User: The target is a bacterial rod shape-determining protein: MPKVKVSQQDKALRIGIDLGTSRSAIAASNGKRKWVQSLVGWPKDFVARKMLGDRVLFGDEVKEHRLSLDVVRPLAHGVIKSGTEKDEESVAELIGHLISLVEPRPRQKIFAAVGVPAEALKVNKQAIREAISDYAEKLIVVSEPFAVAYGMGALDNAMIIDMGAGTTDFCIMHGTMPSVDDQRSLTTAGDYIDEQLLGLLTERYPDADFNMNIIRAFKEEHGFVGDSLTQVEVEARVEGRPVIHDITSEMRRACESILPAIAETAMDMIARFDPEYQDQVRNNIILAGGCSQIAGIDSYLMEALSEMGPCNISVVDNPLYAGAQGGLALAKDMPYEYWMDM

The starting design is a 94-residue minibinder: SEILRELFEEFKEFIEKLLSDFNKAYRRFILDRLMNAAQSAANLPPEKAAEKKAKLFEKVREAREEYDGDDDESDEEFLEEVLEAAEEIFEEDE

A model of the two together, with the target as the first chain:
Amino acid sequence: MPKVKVSQQDKALRIGIDLGTSRSAIAASNGKRKWVQSLVGWPKDFVARKMLGDRVLFGDEVKEHRLSLDVVRPLAHGVIKSGTEKDEESVAELIGHLISLVEPRPRQKIFAAVGVPAEALKVNKQAIREAISDYAEKLIVVSEPFAVAYGMGALDNAMIIDMGAGTTDFCIMHGTMPSVDDQRSLTTAGDYIDEQLLGLLTERYPDADFNMNIIRAFKEEHGFVGDSLTQVEVEARVEGRPVIHDITSEMRRACESILPAIAETAMDMIARFDPEYQDQVRNNIILAGGCSQIAGIDSYLMEALSEMGPCNISVVDNPLYAGAQGGLALAKDMPYEYWMDM
Amino acid sequence: SEILRELFEEFKEFIEKLLSDFNKAYRRFILDRLMNAAQSAANLPPEKAAEKKAKLFEKVREAREEYDGDDDESDEEFLEEVLEAAEEIFEEDE
Repeated sequence: MPKVKVSQQDKALRIGIDLGTSRSAIAASNGKRKWVQSLVGWPKDFVARKMLGDRVLFGDEVKEHRLSLDVVRPLAHGVIKSGTEKDEESVAELIGHLISLVEPRPRQKIFAAVGVPAEALKVNKQAIREAISDYAEKLIVVSEPFAVAYGMGALDNAMIIDMGAGTTDFCIMHGTMPSVDDQRSLTTAGDYIDEQLLGLLTERYPDADFNMNIIRAFKEEHGFVGDSLTQVEVEARVEGRPVIHDITSEMRRACESILPAIAETAMDMIARFDPEYQDQVRNNIILAGGCSQIAGIDSYLMEALSEMGPCNISVVDNPLYAGAQGGLALAKDMPYEYWMDM
Repeated sequence: SEILRELFEEFKEFIEKLLSDFNKAYRRFILDRLMNAAQSAANLPPEKAAEKKAKLFEKVREAREEYDGDDDESDEEFLEEVLEAAEEIFEEDE
């Protein structure tokens, strides 16, 4: 019943996967895209399996049943932790889940570009290749910031700063595939902000019931840097009763806490770039990742980086899918012979 | 799920042949969807579970009789019919 003849290469599903430290996303050449929190859970014992089924759970389902599950956050600190097979299994399970969500056809071949934190690319590349090998006919592993750069066409004289949850990842572009030295990873990122905010709020409001889930929600809704007239007031329970708290100063301090290291790293990478093109790179800095959405962050970084001269910073329109869409673009563009050499 | 286990046993040779050359992601998609449908029926009384199982098995037999096999479109049509039937059958008493 086929009505159109297509070549095997034309029939292959091209996919881009972004394995983020908090969120993971997939975009496919069939037009589908999906995301999930980067959480993988196994039922702890026979009682949990009776309640949940003998299956692996992902994302929101893990949050809903946290007490019944052995939970792994793959790549939580930007790498697969050595010494535990469960961490490697969790990457494979998350990849398989994401691919299933874009609904390949029963016998469709899959050509995949997988974006990971820059440090995981450096030290875990083979483990990641093995994790996807059962699903993909051809695959390439790249850094998340490179995937973003590729999708935006920022192929030379550009710097991507992907500010995620567990890591902030840098890629500086010079018209070819980036080397190890063109890519860096920091752990000062969204989770670091959350830890700082929790510490500051616990100190100021010791009777209030704060936990990391509430703190993350406050940051995502109210995060800001720099001078602002906006007041941030939030509800938290005190002895079971809802109470309104002013957290403006704590929010600013927590959100700003990651920026000195990020600015220093960006300046160092630009200073090591070819001197003839340093001004061009400084005027072509792109922010991605969930923390790129923090109010005022682009202006704050531009001011911090102005020590080197004028700079221009832009923010991706959709940080949730920027990496996955960039991986998809790469998977669509790669000639077949390059897949053979990978 | 006990109903899914019994389904796989009743139609074992057909299911094994059908799935034998599917890519792993499609198999995962099909299995996850079946498991989600069966989970809604996990706590039914035995009489209701037997009734829903019988309905599902009859739908699978009907779809199998119409199955004309051996390409992605035919396999997708068969499995979508089975999956929609499972989801509808297990949702009827909610």

Where do they meet?

Model: Mainly at the target's Glu103–Arg107 loop, the helix spanning Glu93–Ser100, Asp134 and Tyr135, and a patch around Arg55. The binder uses its second helix, the preceding loop and its fourth helix. All structures and outcomes here are computed, not measured.

User: Is Y26R+D32N predicted to bind more weakly or more strongly than the start?

Model: Much more weakly, by prediction. Binder Tyr26 lies against target Arg105 and Pro106. Arginine keeps the proline contact and hydrogen-bonds to target Pro104's backbone, but brings positive charge to an already positive loop, a plausible cost. Binder position 32 only grazes target Ser100 either way.

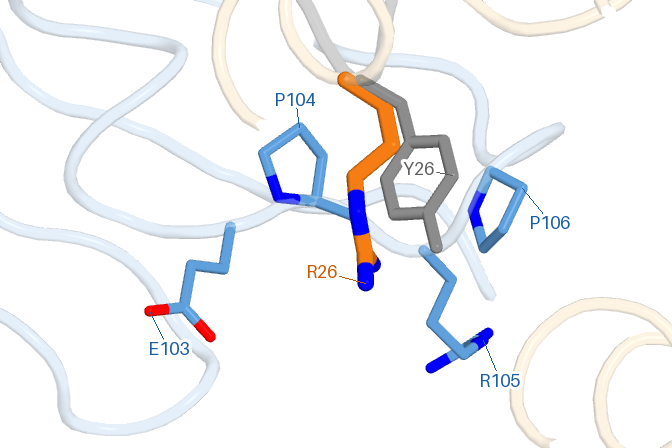
Y26R beside target Pro104, Arg105 and Pro106, with the old side chain gray, the new orange and the target blue. Each close-up shows one of several predicted models, with close polar atoms joined by dashes; the discussion ignores those that don't recur across predictions.

User: Is F22L+K24R+D75E a stronger or weaker candidate?

Model: Far weaker, it seems, with no reliable placement. The binder's original Phe22 rests on target Pro106 and Arg107, while Lys24 and Asp75 form salt bridges with target Asp134 and Arg107. Conserving charge and hydrophobicity evidently isn't enough.

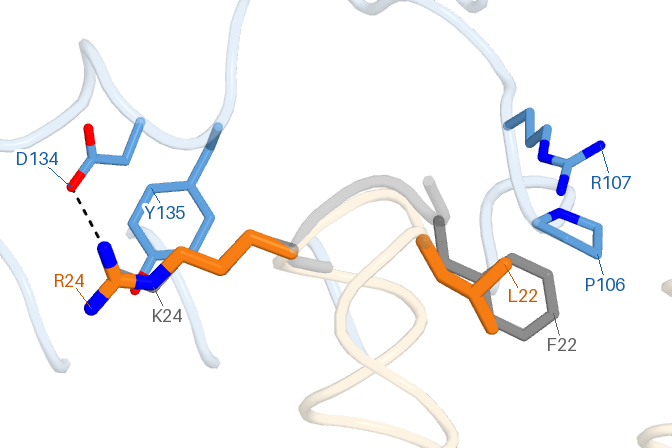
F22L and K24R with target Pro106, Arg107, Asp134 and Tyr135.

User: Does L4F+N23S+Y26F lose predicted affinity?

Model: No, it gains predicted affinity and becomes the incumbent. Binder Ser23 keeps Asn23's hydrogen bonding to target Pro106's backbone, though not to Arg105 or Gln108. Phe26 preserves the ring contacts without a hydroxyl, and Phe4 makes no lasting contact. The binder shifts, bringing Phe8 against target Arg55 and Phe29 against target Pro104. No mutation can take sole credit.

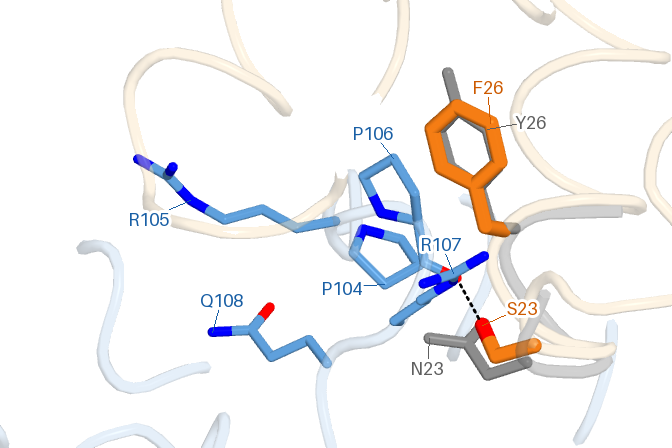
N23S and Y26F along the target's Pro104–Gln108 loop.

User: How does binding shift with F29I+E76A?

Model: Sharply downward, in the prediction. Binder Phe29 covers target Ser100, Glu103 and Pro104, whereas the smaller isoleucine misses Glu103. Ala76 cannot form Glu76's salt bridge with target Arg105. Either loss could matter.

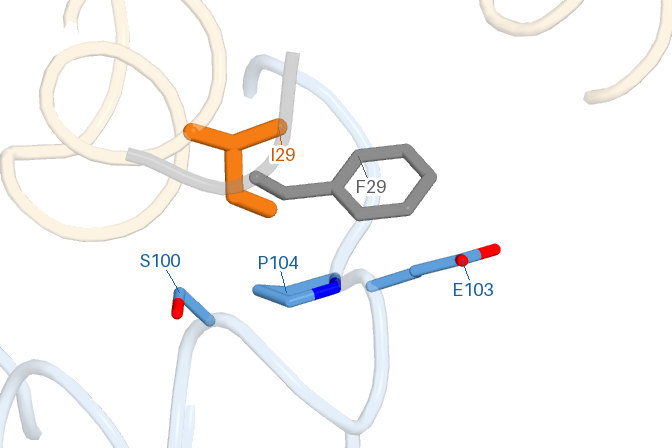
F29I beside target Ser100, Glu103 and Pro104.

User: Say we engineer in F22Q+A25Y. Gain, loss or no real change?

Model: A large predicted loss. Gln22 trades a ring against target Pro106 for a backbone hydrogen bond to target Lys109. Tyr25 touches more than alanine, including target Ile99, Ile110 and Tyr135, but the binder moves and Lys24 loses its salt bridge to target Asp134. The added bulk may force that move.

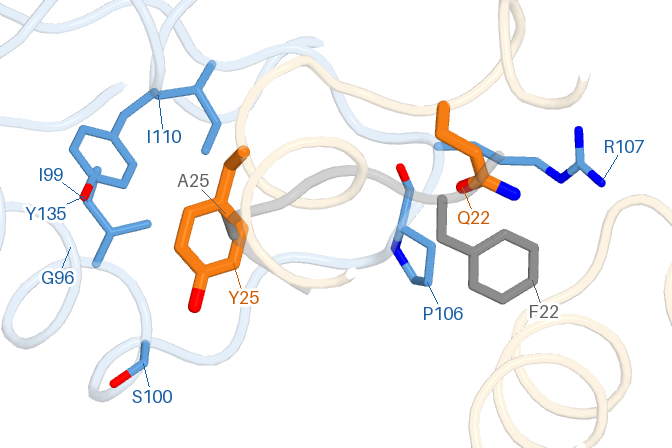
F22Q and A25Y with target Ile99, Pro106, Ile110 and Tyr135.

User: Would S23I+D71W be expected to bind more weakly or strongly than the incumbent?

Model: Far more weakly, as modelled, and its placement is uncertain. Isoleucine lacks the hydroxyl that binder Ser23 offers target Pro106's backbone, and its branching may crowd the loop. The replaced Asp71 only brushes target Lys3.

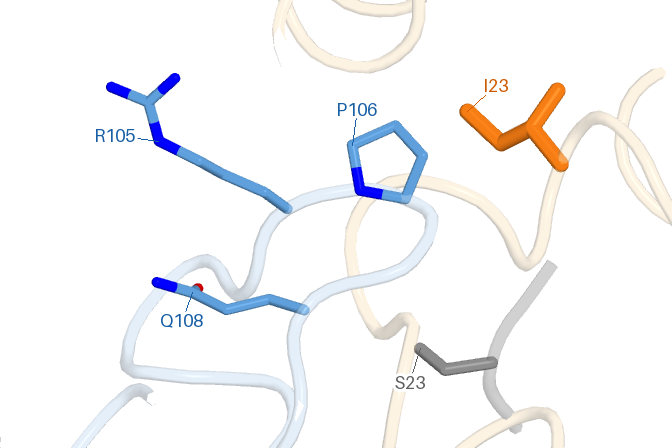
S23I overlaid on the earlier pose, near target Arg105, Pro106 and Gln108.

User: Is S23F+R64L+D75E a stronger or weaker candidate?

Model: Much weaker, it seems, again without a dependable pose. Removing binder Arg64 should ease repulsion from target Arg107, but position 23 again turns bulky and nonpolar, and Asp75, which lies against target Arg105 and Pro106, is lengthened.

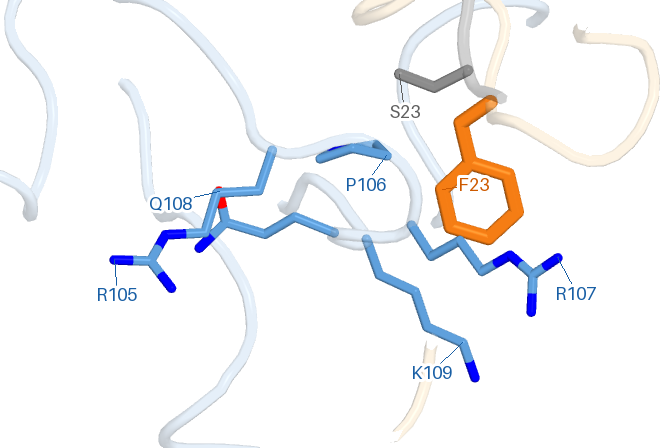
S23F beside target Arg105 through Lys109.

User: Is R5K+R28Y+G69W expected to lose affinity?

Model: Yes, heavily by prediction, and no clear pose emerges. Binder Arg28 pairs with target Glu93 and hydrogen-bonds to Tyr135 and Gly96's backbone, a network neutral tyrosine is unlikely to reproduce. Binder Arg5 touches target Gly53 and Gly69 skims target Arg107, so those mutations may contribute.

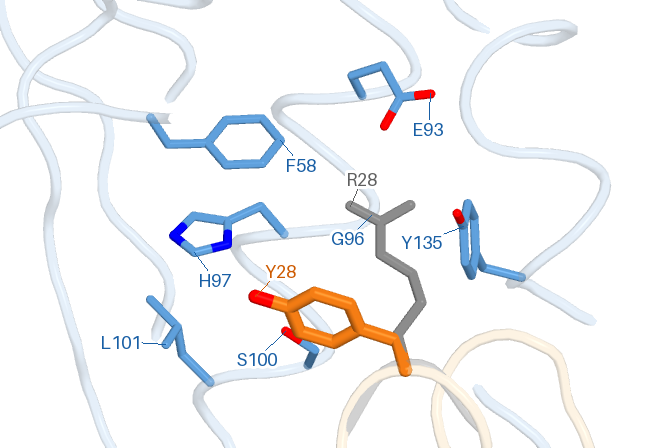
R28Y overlaid on the earlier pose, among target Glu93, Gly96, Ser100 and Tyr135.

User: Does binding shift with K24E+F26E?

Model: It is predicted to shift downward. Reversing binder Lys24's charge removes its contacts with target Asp134 and Tyr135. Glu26 finds a salt bridge with target Arg107, but in a different pose, abandoning the ring's seat on Arg105 and Pro106.

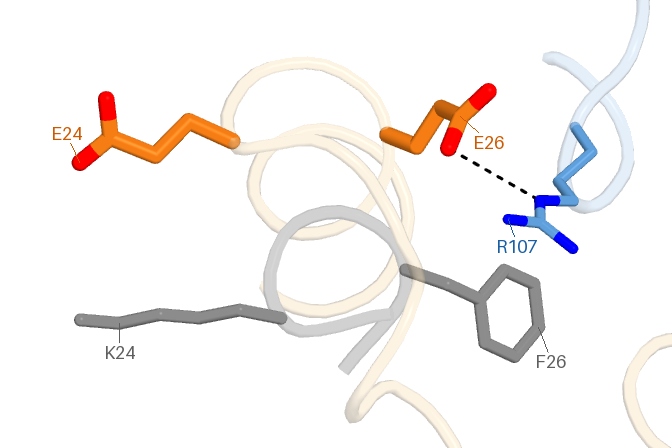
K24E and F26E with target Arg107, the old binder superposed on the new pose.

User: And F8M+E73K: gain, loss or no real change?

Model: A modelled loss. Binder Met8 keeps target Arg55 and adds Asp54, while Lys73 gains a backbone hydrogen bond to target Lys5. However, binder Asp72 loses its salt bridge to target Arg105, perhaps because this acidic stretch becomes less attractive to the basic loop.

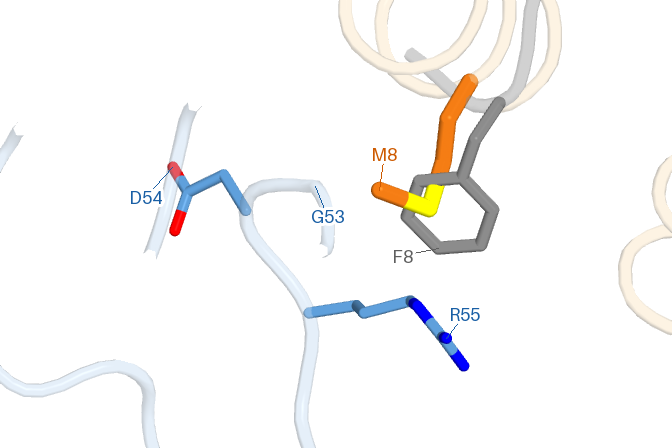
F8M near target Gly53, Asp54 and Arg55.

User: Is F26Y+R28F+E73L predicted to bind more weakly or strongly?

Model: Much more weakly, in the prediction, with no trustworthy placement. Tyr26 is the starting residue, and binder Glu73 has no persistent target contact. Suspicion falls on Phe28, which offers neither charge for target Glu93 nor side-chain hydrogen bonds.

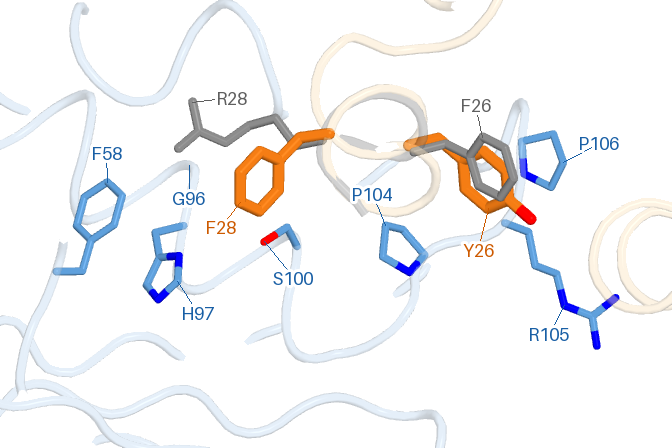
F26Y and R28F overlaid on the earlier pose, near target Gly96, Ser100, Arg105 and Pro106.

User: Is R28K+F29I a stronger or weaker candidate?

Model: Far weaker, it seems, and the pose is unresolved. Lysine keeps the charge but lacks arginine's flat, multi-donor tip, which may be needed between target Glu93, Gly96 and Tyr135. Ile29 also appears in an earlier loss, so blame is ambiguous.

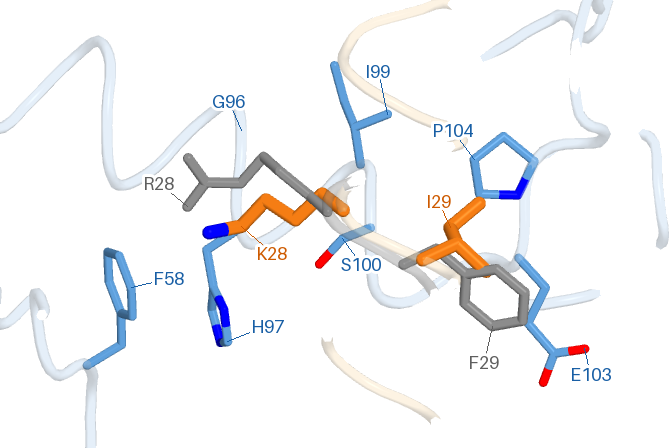
R28K and F29I overlaid on the earlier pose, near target Gly96, Ser100, Glu103 and Pro104.

User: Does I15T+D75E+F78L lose computed affinity?

Model: Yes, a large loss is predicted. Binder Glu75 pairs with target Arg107 instead of lying against Arg105 and Pro106. Positions 15 and 78 make no regular target contact, though shrinking these hydrophobic residues could loosen the binder's fold.

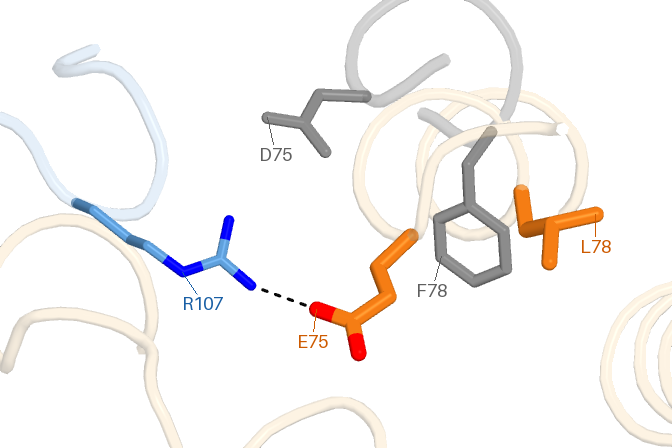
D75E and F78L with target Arg107, the old binder superposed on the new pose.

User: How does binding shift with I3T+D32N?

Model: Upward, by prediction, making this the incumbent. Binder position 3 has no stable target contact, and position 32 just skims target His97 and Ser100 before and after, so contacts don't explain the gain. It does suggest that Y26R drives the first variant's loss.

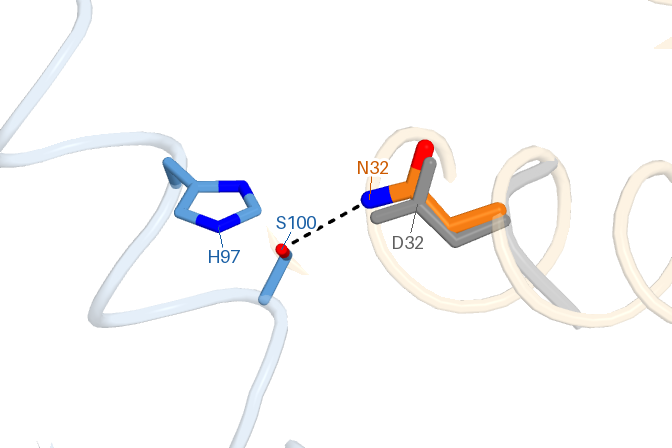
D32N near target His97 and Ser100.

User: Say we introduce S1E+A25L. Gain, loss or no real change?

Model: A large computed loss. Glu1 drops serine's faint contact with target Lys50 and Met51. Like tyrosine, Leu25 reaches target Ile99, Ile110 and Tyr135, while the binder shifts and Lys24's salt bridge to target Asp134 breaks. The repetition suggests only a small residue fits here.

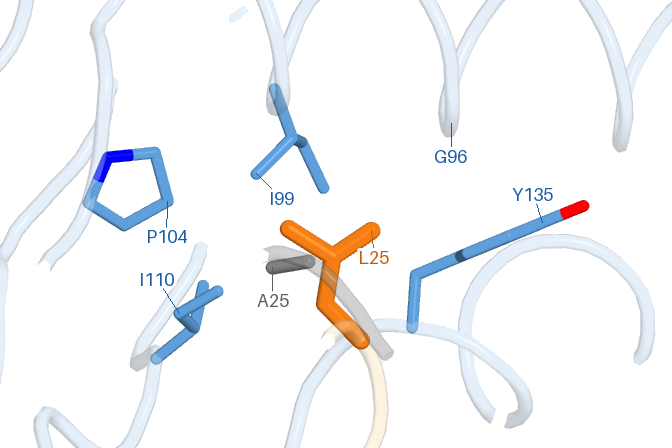
A25L among target Ile99, Pro104, Ile110 and Tyr135.

User: Would E2Y+F8L be expected to bind more weakly or strongly?

Model: More strongly, as modelled, so it becomes the incumbent. Binder Leu8 keeps target Arg55 and adds Gly53, and binder Lys12 gains a hydrogen bond to target Asp54's backbone. Compact leucine may seat the first helix better, although Tyr2, without a lasting contact itself, could contribute.

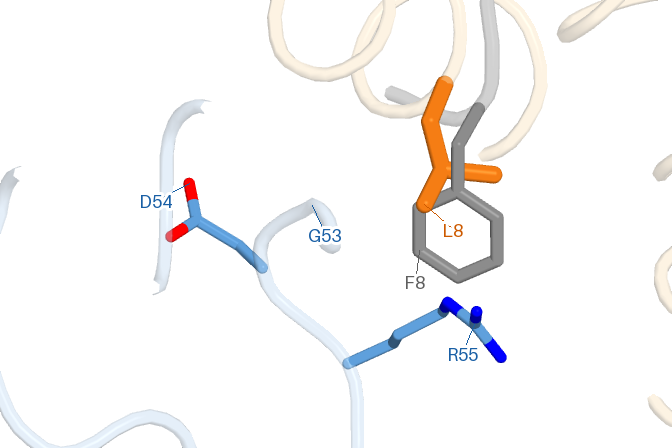
F8L beside target Gly53, Asp54 and Arg55.

User: Which design is best overall?

Model: That last one, carrying E2Y+I3T+L4F+F8L+N23S+Y26F+D32N. It has a confidently modelled interface and far better predicted binding than the start: SYTFRELLEEFKEFIEKLLSDFSKAFRRFILNRLMNAAQSAANLPPEKAAEKKAKLFEKVREAREEYDGDDDESDEEFLEEVLEAAEEIFEEDE

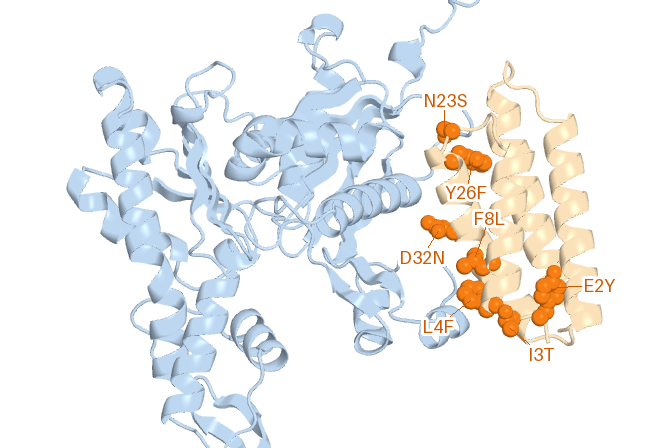
The final complex, target pale blue and binder pale orange, with side chains that differ from the start as orange spheres.

User: What does this target want from a binder?

Model: The predictions favor aromatic rings at binder positions 22, 26 and 29 around the target's Glu103–Pro106 stretch, a small polar Ser23 bonding to its backbone, and little Ala25 against its Pro104. Binder Asp21, Asp72 and Asp75 complement target Arg107 and Arg105, while Arg28 and Lys24 pair with target Glu93 and Asp134. In the final model, binder Phe4 and Leu8 cover the target's Leu52–Arg55 patch, and Asn32 hydrogen-bonds to target Ser100.

They disfavor bulk at binder positions 23 and 25, charge at 26, and replacing Arg28, Lys24, Phe22, Phe29 or Asp75, even conservatively. Since every variant combines mutations, these preferences remain inferences.